Side-chain changes in a nanobody against purine nucleoside phosphorylase

The surface that this nanobody covers on bacterial purine nucleoside phosphorylase is largely helical, with a short strand and a loop alongside. It offers aromatic and aliphatic side chains interspersed with polar and charged ones. All structures and binding effects described here come from prediction rather than experiment.

Target sequence: MNKKSKAFKYFSLKLAEQANLVHGFFTREGGVSKDLHFQSLNCNLASSDSKKNVITNREIISNNLGFPHNKLITVTQIHSNRTITIKEGNEHIKHPEADALVTNLPGILLGIKTADCVPILFFDSKKQIVAAAHAGWKGAISGIADNTVAAMQNLGADISDIICVIGPCIQQASYEVDESFYNNFIIDNPSNRKFFIDSKQADHYMFDLPAYCVERLKIMGIQHIDNLGRDTYSNPEFFSYRRATHEKSFNKEGKVEYGTQLSVVGIQP

Starting nanobody: QLQLVESGGGLVQAGGSMRLSCAASRNIADDDVGWHRQAPGKQRELVAKIFIRYIKYADSVKGRFTISRDNTKNTVYLQMNSLKVEDTAVYYCAAREEGGWPEYWGQGTQVTVSS

Modelled complex:
């Protein structure tokens, strides 16, 4: 039951067709946060927003999907390639450092936070295994998507059955990066050039982070990928770190003030 | 906000070696960090930069200077070997967040190479 207002979410038709699966890529709308930087569905416990507001916002999301709020599991995201598998005995773990979550337990809702980075949701319907991954450029290049698939396989997933969904994130048209950034990807693999096009600014490029993530998944053998193609930078219904930076949304210490949306997936009990 | 403090400058004989240090007030492992220099009457020029795995050197210092970092100490180094009189300058540490902005500068350290 909604307490204040109806939260808005995007979803994949491929996942929505699956029995007993819930998922959603929530926007910034429909929460309780009042501060301009966090209006209104901020889900970042590490932000300067009121902790009570963030907890309430997470409860709104869990309730929207029919889960108790204490069944929502998230991580302290560190832009790594580390995954955590939730299984009997650790389902009450509190905010471990990682960038992806995997489980085959029904009644557990996995969540990851973003504000431009790529949220990826995973499902193997035959084995009933779900995962959620946060892929910024560092996690992406170091293999967070690969490690998430591998962790699903360790629970018995078959790559040919895994459906992956790329949610709202910064799109190539909005993701300008400089020569140093570009060269890090070229050093890693010269074929990465295909994810960059020239920017209007000299020695700058526009990077296709979601396409890079899709390529990593395809290399792993994933055949079922849905890409929502929603730009968090240009679309004000999302939080965006890059937009907050460009709008100079700084606190007194000169740090960017921004909220995060939550993307979730779970198997109903 | 980021504060950068350079150290290690001074007087050195031509052909000698010197190591500059740039200590940061926070973790800069994800920042694009570089050394620039400004000789009297000249414009400031890039000497060396490091961003993750990418390293770039000015042509005038290749093979003689090495940039490195110690992320446990939030410090970036410039090892300068085979120093020449024309290396005489004020050396500045600069850091940019991974999007290229904002940009932060240290106050500089003087390096003087005598013949």

Numbering is sequential along each chain, with no antibody scheme. Below, residues numbered up to 115 are the binder's, and all higher numbers are the target's. Each mutant is made from the running best, initially the starting nanobody.

The first mutant is Phe51→Gln/Tyr54→Gln, in CDR2. Phe51 rests against Trp137, Ser180 and Phe181, Tyr54 against Ser180, Asn183 and Ile187, and both form backbone hydrogen bonds with Asn184. The changes leave the predicted hold looser than that of the running best. No reliable pose emerges; glutamine probably cannot replace the broad packing face of one or both rings.

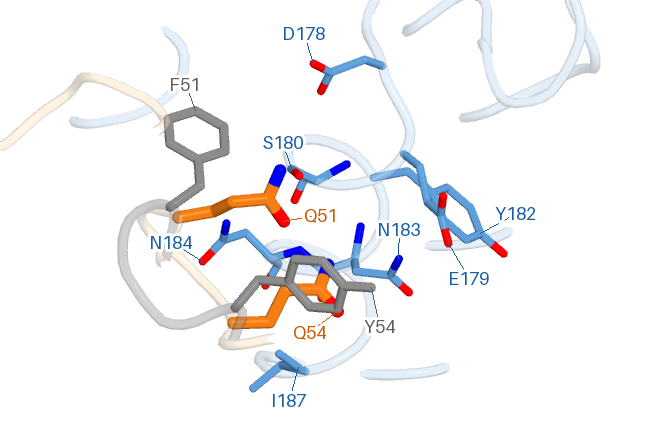
Phe51→Gln/Tyr54→Gln laid onto the earlier pose, with old side chains gray, new ones orange and target residues, including Ser180 and Asn184, blue. The close-ups each come from a single predicted structure, whose polar contacts are dashed; the text counts only contacts that most of the models share.

Glu97→Leu/Gly100→Ala alters CDR3 residues that only graze Tyr241 and Asp178, respectively. Predicted engagement of the target is reduced. The binder cannot be placed with confidence, and such slight original contacts do not explain why.

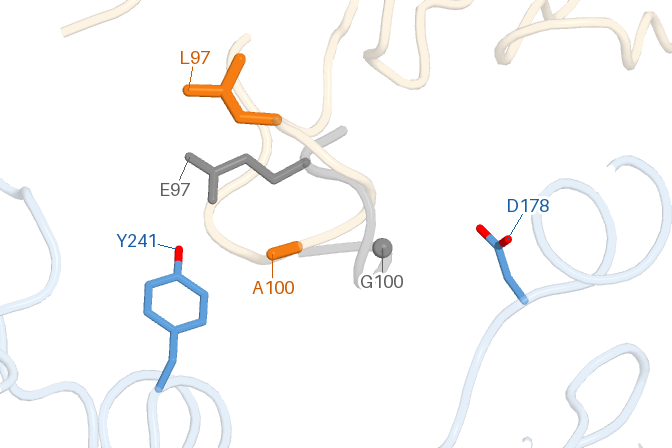
Glu97→Leu/Gly100→Ala with target Asp178 and Tyr241.

In Arg53→His/Trp101→Tyr, the original arginine touches Ile187, forms a backbone hydrogen bond with Asn184 and pairs with Asp188, while the tryptophan lies against Thr245 and Phe250. Against the running best, computed binding is weaker. The pose is uncertain; a mostly neutral histidine or the smaller ring at 101 could be responsible.

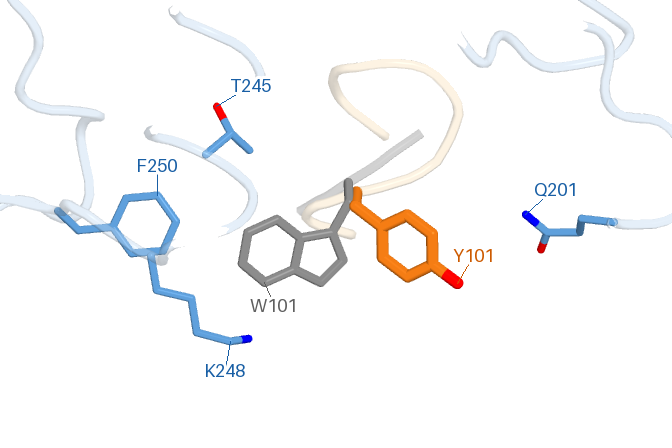
Trp101→Tyr on the earlier pose, with target Thr245 and Phe250.

Phe51→Leu/Tyr54→Leu/Gly100→Glu replaces the rings around Ser180 and the glycine near Asp178. In this mutant, the modelled hold is weaker. No dependable pose results. Leucine may fit less well than a flat ring, and glutamate may repel Asp178.

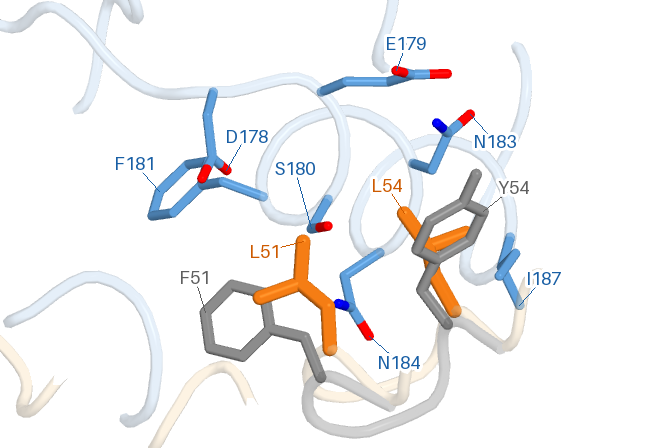
Phe51→Leu/Tyr54→Leu on the earlier pose, with target Ser180, Phe181 and Asn184.

Ile52→Gly/Arg53→Trp changes the isoleucine touching Trp137 and Asn184 and the arginine paired with Asp188. It leaves the predicted grip looser. The placement is unresolved, perhaps because glycine removes packing and makes the loop more flexible, although the bulky tryptophan may contribute.

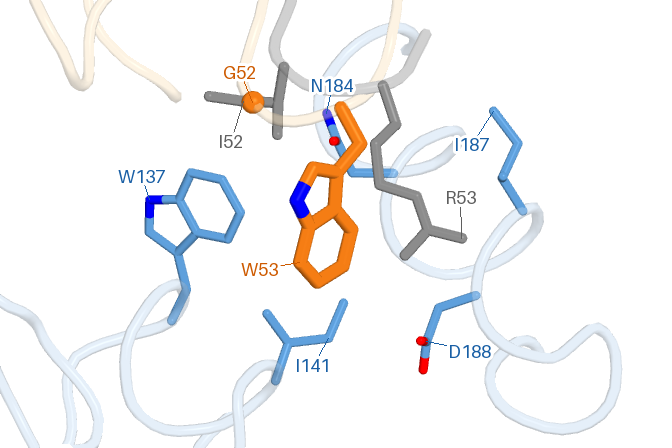
Ile52→Gly/Arg53→Trp with target Trp137, Asn184 and Asp188.

Asp32→Arg/Gly100→Ile replaces a CDR1 aspartate, which hydrogen-bonds to Ser180 close to Asp178, and the glycine that brushes Asp178. Predicted engagement improves, and this mutant becomes the running best. Arg32 forms a salt bridge with Asp178 and Ile100 meets Thr245, while Lys49 loses its bond to Ser180 and Trp101 leaves Thr245. Turning repulsion into attraction is a likely benefit, though it cannot be separated from the added packing.

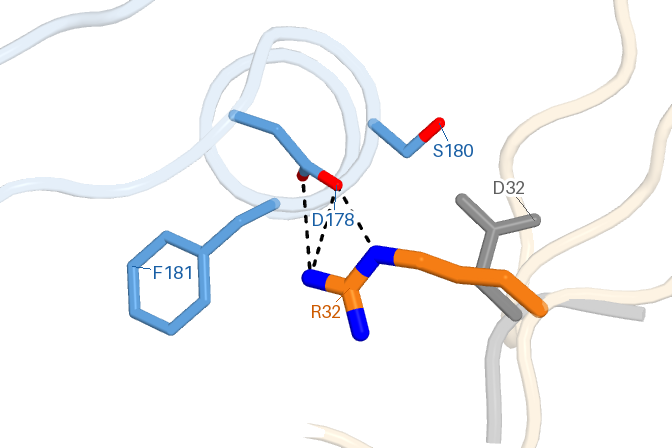
Asp32→Arg with target Asp178, Ser180 and Phe181.

Asp30→Tyr/Tyr54→Leu exchanges the salt-bridge partner of Lys138 and the ring lying along Ser180, Asn183 and Ile187. Compared with the new running best, predicted binding is far weaker. There is no trustworthy pose, and losing the charge pair, the ring or both may be the cause.

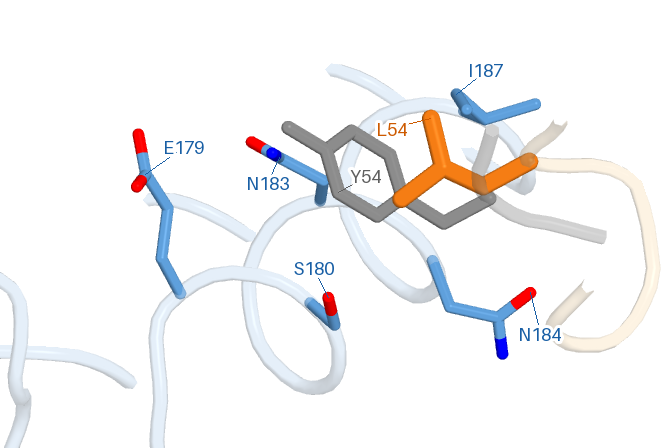
Tyr54→Leu with target Ser180, Asn183 and Ile187.

Phe51→Leu/Arg53→Glu alters the ring against Trp137 and Phe181 and reverses the charge facing Asp188. Here the computed hold is much weaker. The binder finds no convincing position; plausibly, leucine fills the aromatic site poorly or Asp188 repels the glutamate.

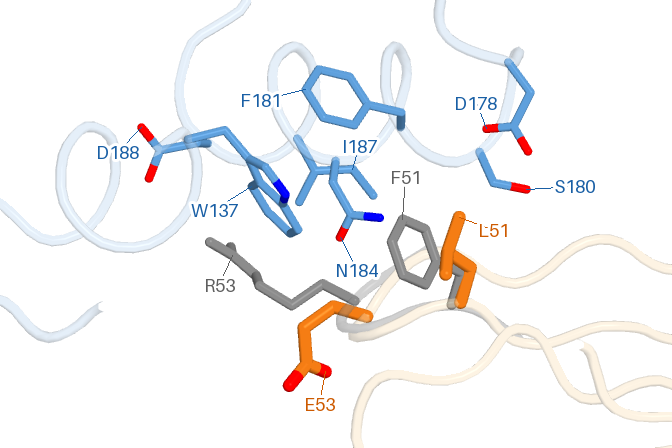
Phe51→Leu/Arg53→Glu on the earlier pose, with target Trp137, Phe181 and Asp188.

Arg32→Tyr/Ile52→Trp/Trp101→Glu changes the partner of Asp178, the isoleucine on Trp137 and Asn184, and the ring on Phe250. It leaves the predicted hold about as it was, so the running best stands. Tyr32 hydrogen-bonds to Asp178 and Trp52 reaches Ile141, but Glu101 makes no lasting contact. Glu98 trades its hydrogen bond to Trp137 for a salt bridge with Arg242, and Arg53 releases Ile187 and Asp188. Gains and losses appear to cancel.

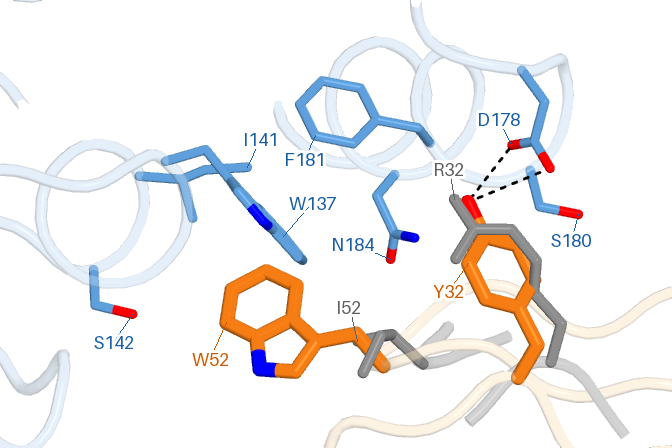
Arg32→Tyr/Ile52→Trp with target Trp137, Ile141 and Asp178.

Tyr54→Asn/Ile100→Asn/Trp101→Thr puts small polar groups where the old residues touch the Asn183 helix, Thr245 and Phe250, respectively. Modelled engagement is greatly reduced. No pose is well defined, probably because too little nonpolar surface remains to be buried.

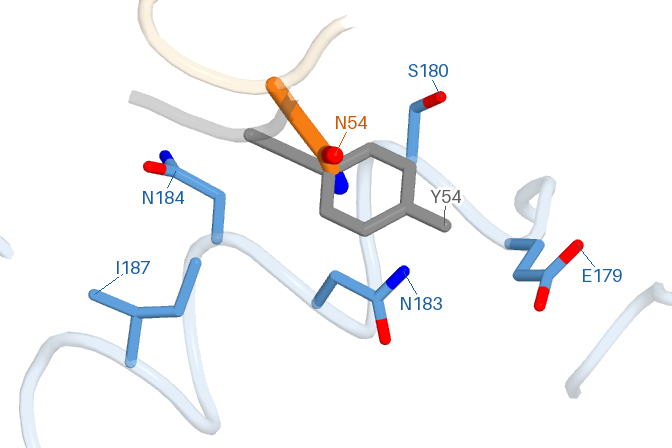
Tyr54→Asn with target Ser180, Asn183 and Asn184.

Arg53→Tyr/Glu98→Val replaces the partner of Asp188 and a glutamate that leans on and hydrogen-bonds to Trp137. Relative to the running best, expected binding is far weaker. The new contacts are uncertain, but tyrosine cannot keep the salt bridge, and valine may be too short to reach Trp137.

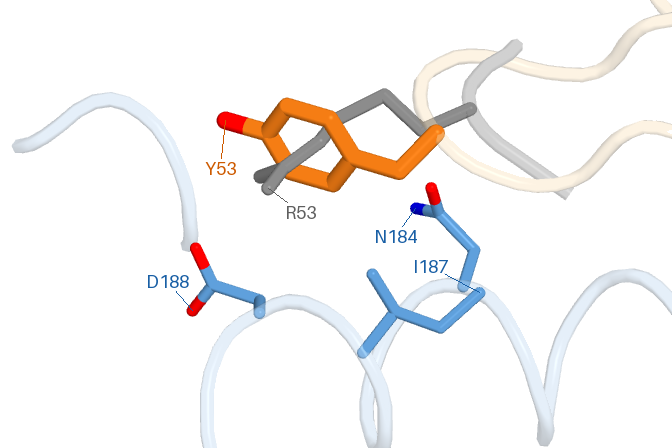
Arg53→Tyr with target Asn184, Ile187 and Asp188.

Arg96→Ala/Trp101→Val shortens an arginine salt-bridged to Asp178 and the tryptophan against Phe250. In this mutant, the predicted hold is far weaker. No reliable placement is found. Since Trp101 is replaced without net cost in an earlier combination, suspicion falls on the lost salt bridge, though neither change is tested alone.

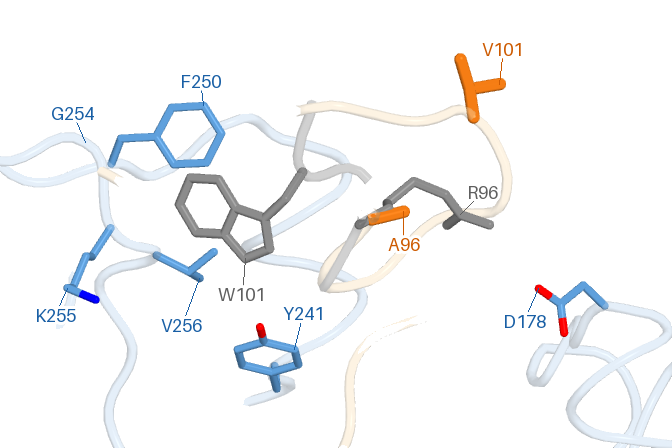
Arg96→Ala/Trp101→Val on the earlier pose, with target Asp178 and Phe250.

Arg32→Tyr/Ile52→Phe/Glu98→Phe puts rings in place of the arginine paired with Asp178 and the isoleucine and glutamate touching Trp137. The changes leave the predicted hold tighter and are carried forward. Tyr32 hydrogen-bonds to Asp178, Phe52 adds Lys138 and Ile141, and Phe98 nestles among Trp137, Tyr175, Val177 and Phe181. Elsewhere, Tyr54 gains a hydrogen bond to Asn183, the backbones of Gln1 and Glu253 pair, and Arg53 and Tyr54 leave Ile187. Fuller burial around Trp137 is a plausible reason.

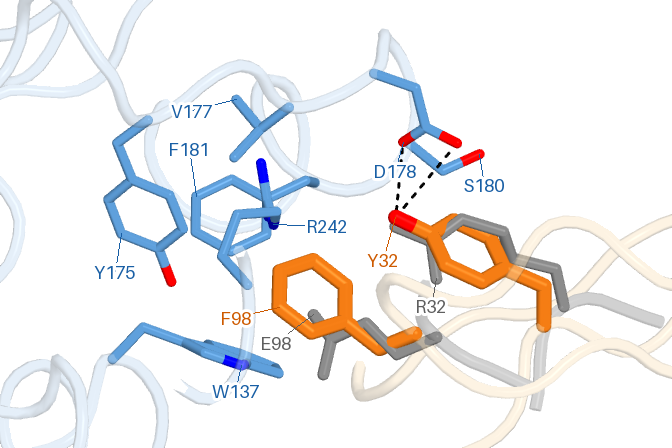
Arg32→Tyr/Glu98→Phe with target Trp137, Tyr175, Asp178 and Phe181.

Tyr32→Arg/Phe52→Trp/Phe98→Glu/Ile100→Ser changes those rings at Asp178 and Trp137, plus the isoleucine, which now touches Val256. Computed engagement improves, making this the running best. Arg32 regains its salt bridge, Trp52 keeps the partners of Phe52, and Glu98 hydrogen-bonds to the backbone of Asp178 despite their like charges. Ser100 has no stable contact. The charge pair and larger ring may outweigh the lost packing.

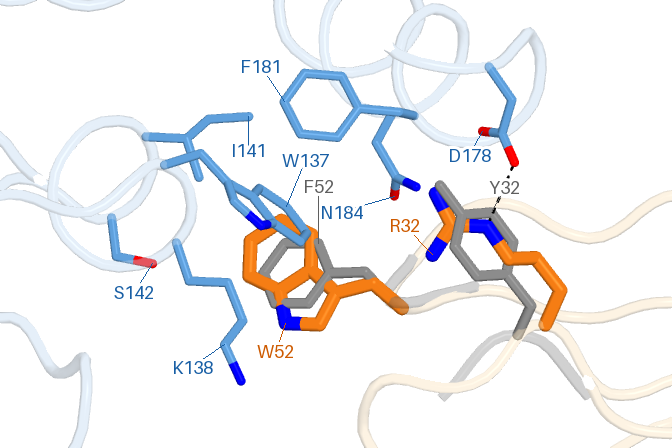
Tyr32→Arg/Phe52→Trp with target Trp137, Lys138, Ile141 and Asp178.

Arg32→Asp/Trp52→Phe/Glu98→Phe/Trp101→Glu alters the arginine and glutamate bonded to Asp178, the ring on Trp137, and a tryptophan now without a steady partner. Against the running best, predicted binding is far weaker. The binder shifts: Asp32 bonds to Ser180 beside Asp178, Phe52 keeps the same neighbours, Phe98 lies on Tyr241 and Glu101 skims Thr245. Both phenylalanines appear in an earlier improvement, so repulsion between Asp32 and Asp178 is a likelier cause.

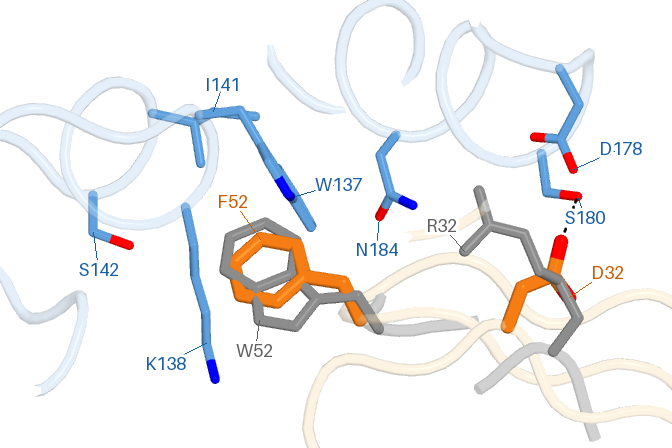
Arg32→Asp/Trp52→Phe with target Trp137, Asp178 and Ser180.

Glu97→Arg/Ser100→Ile changes CDR3 residues that make no persistent contact with the target. In this mutant, the modelled hold is stronger, and both changes are kept. Ile100 settles against Thr245 and Lys248, Trp101 returns to Thr245, and Glu98 presses on Asp178 and bonds to the backbone of Val177. Isoleucine may help seat the loop. Arg97 has no steady partner, so any contribution from it is presumably indirect.

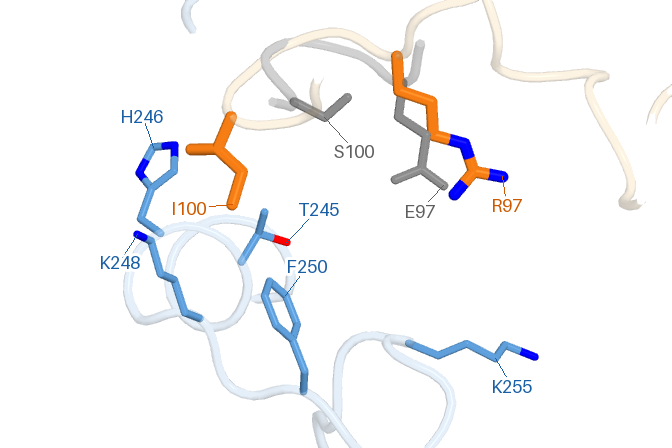
Glu97→Arg/Ser100→Ile with target Thr245, Lys248 and Phe250.

This last mutant is the best overall, with a confidently modelled interface and far better predicted binding than the start. Its net changes are Asp32→Arg/Ile52→Trp/Glu97→Arg/Gly100→Ile.

Final nanobody: QLQLVESGGGLVQAGGSMRLSCAASRNIADDRVGWHRQAPGKQRELVAKIFWRYIKYADSVKGRFTISRDNTKNTVYLQMNSLKVEDTAVYYCAARREGIWPEYWGQGTQVTVSS

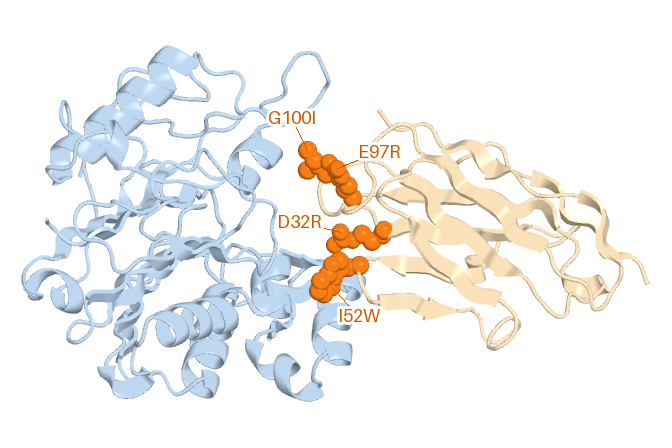
The final complex, with the target pale blue, the binder pale orange and side chains that differ from the start as orange spheres.

Against this target, the predictions favor an aromatic CDR2: Phe51 on Trp137 and Phe181, a large ring at 52 reaching Lys138 and Ile141, and Tyr54 along Asn183, with backbone hydrogen bonds tying the loop to Asn184. They favor complementary charges nearby, Asp30 for Lys138 and Arg32 for Asp178, although tyrosine also serves at 32. In CDR3, they favor isoleucine at 100 and tryptophan at 101 near Thr245, while 98 accepts a hydrogen-bonding glutamate or a well-packed phenylalanine.

The predictions disfavor an acid at 32, leucine or small polar residues at 51 and 54, glycine at 52, and replacement of Arg53 or Arg96. Because every mutant combines changes, each of these preferences is an inference from the series as a whole.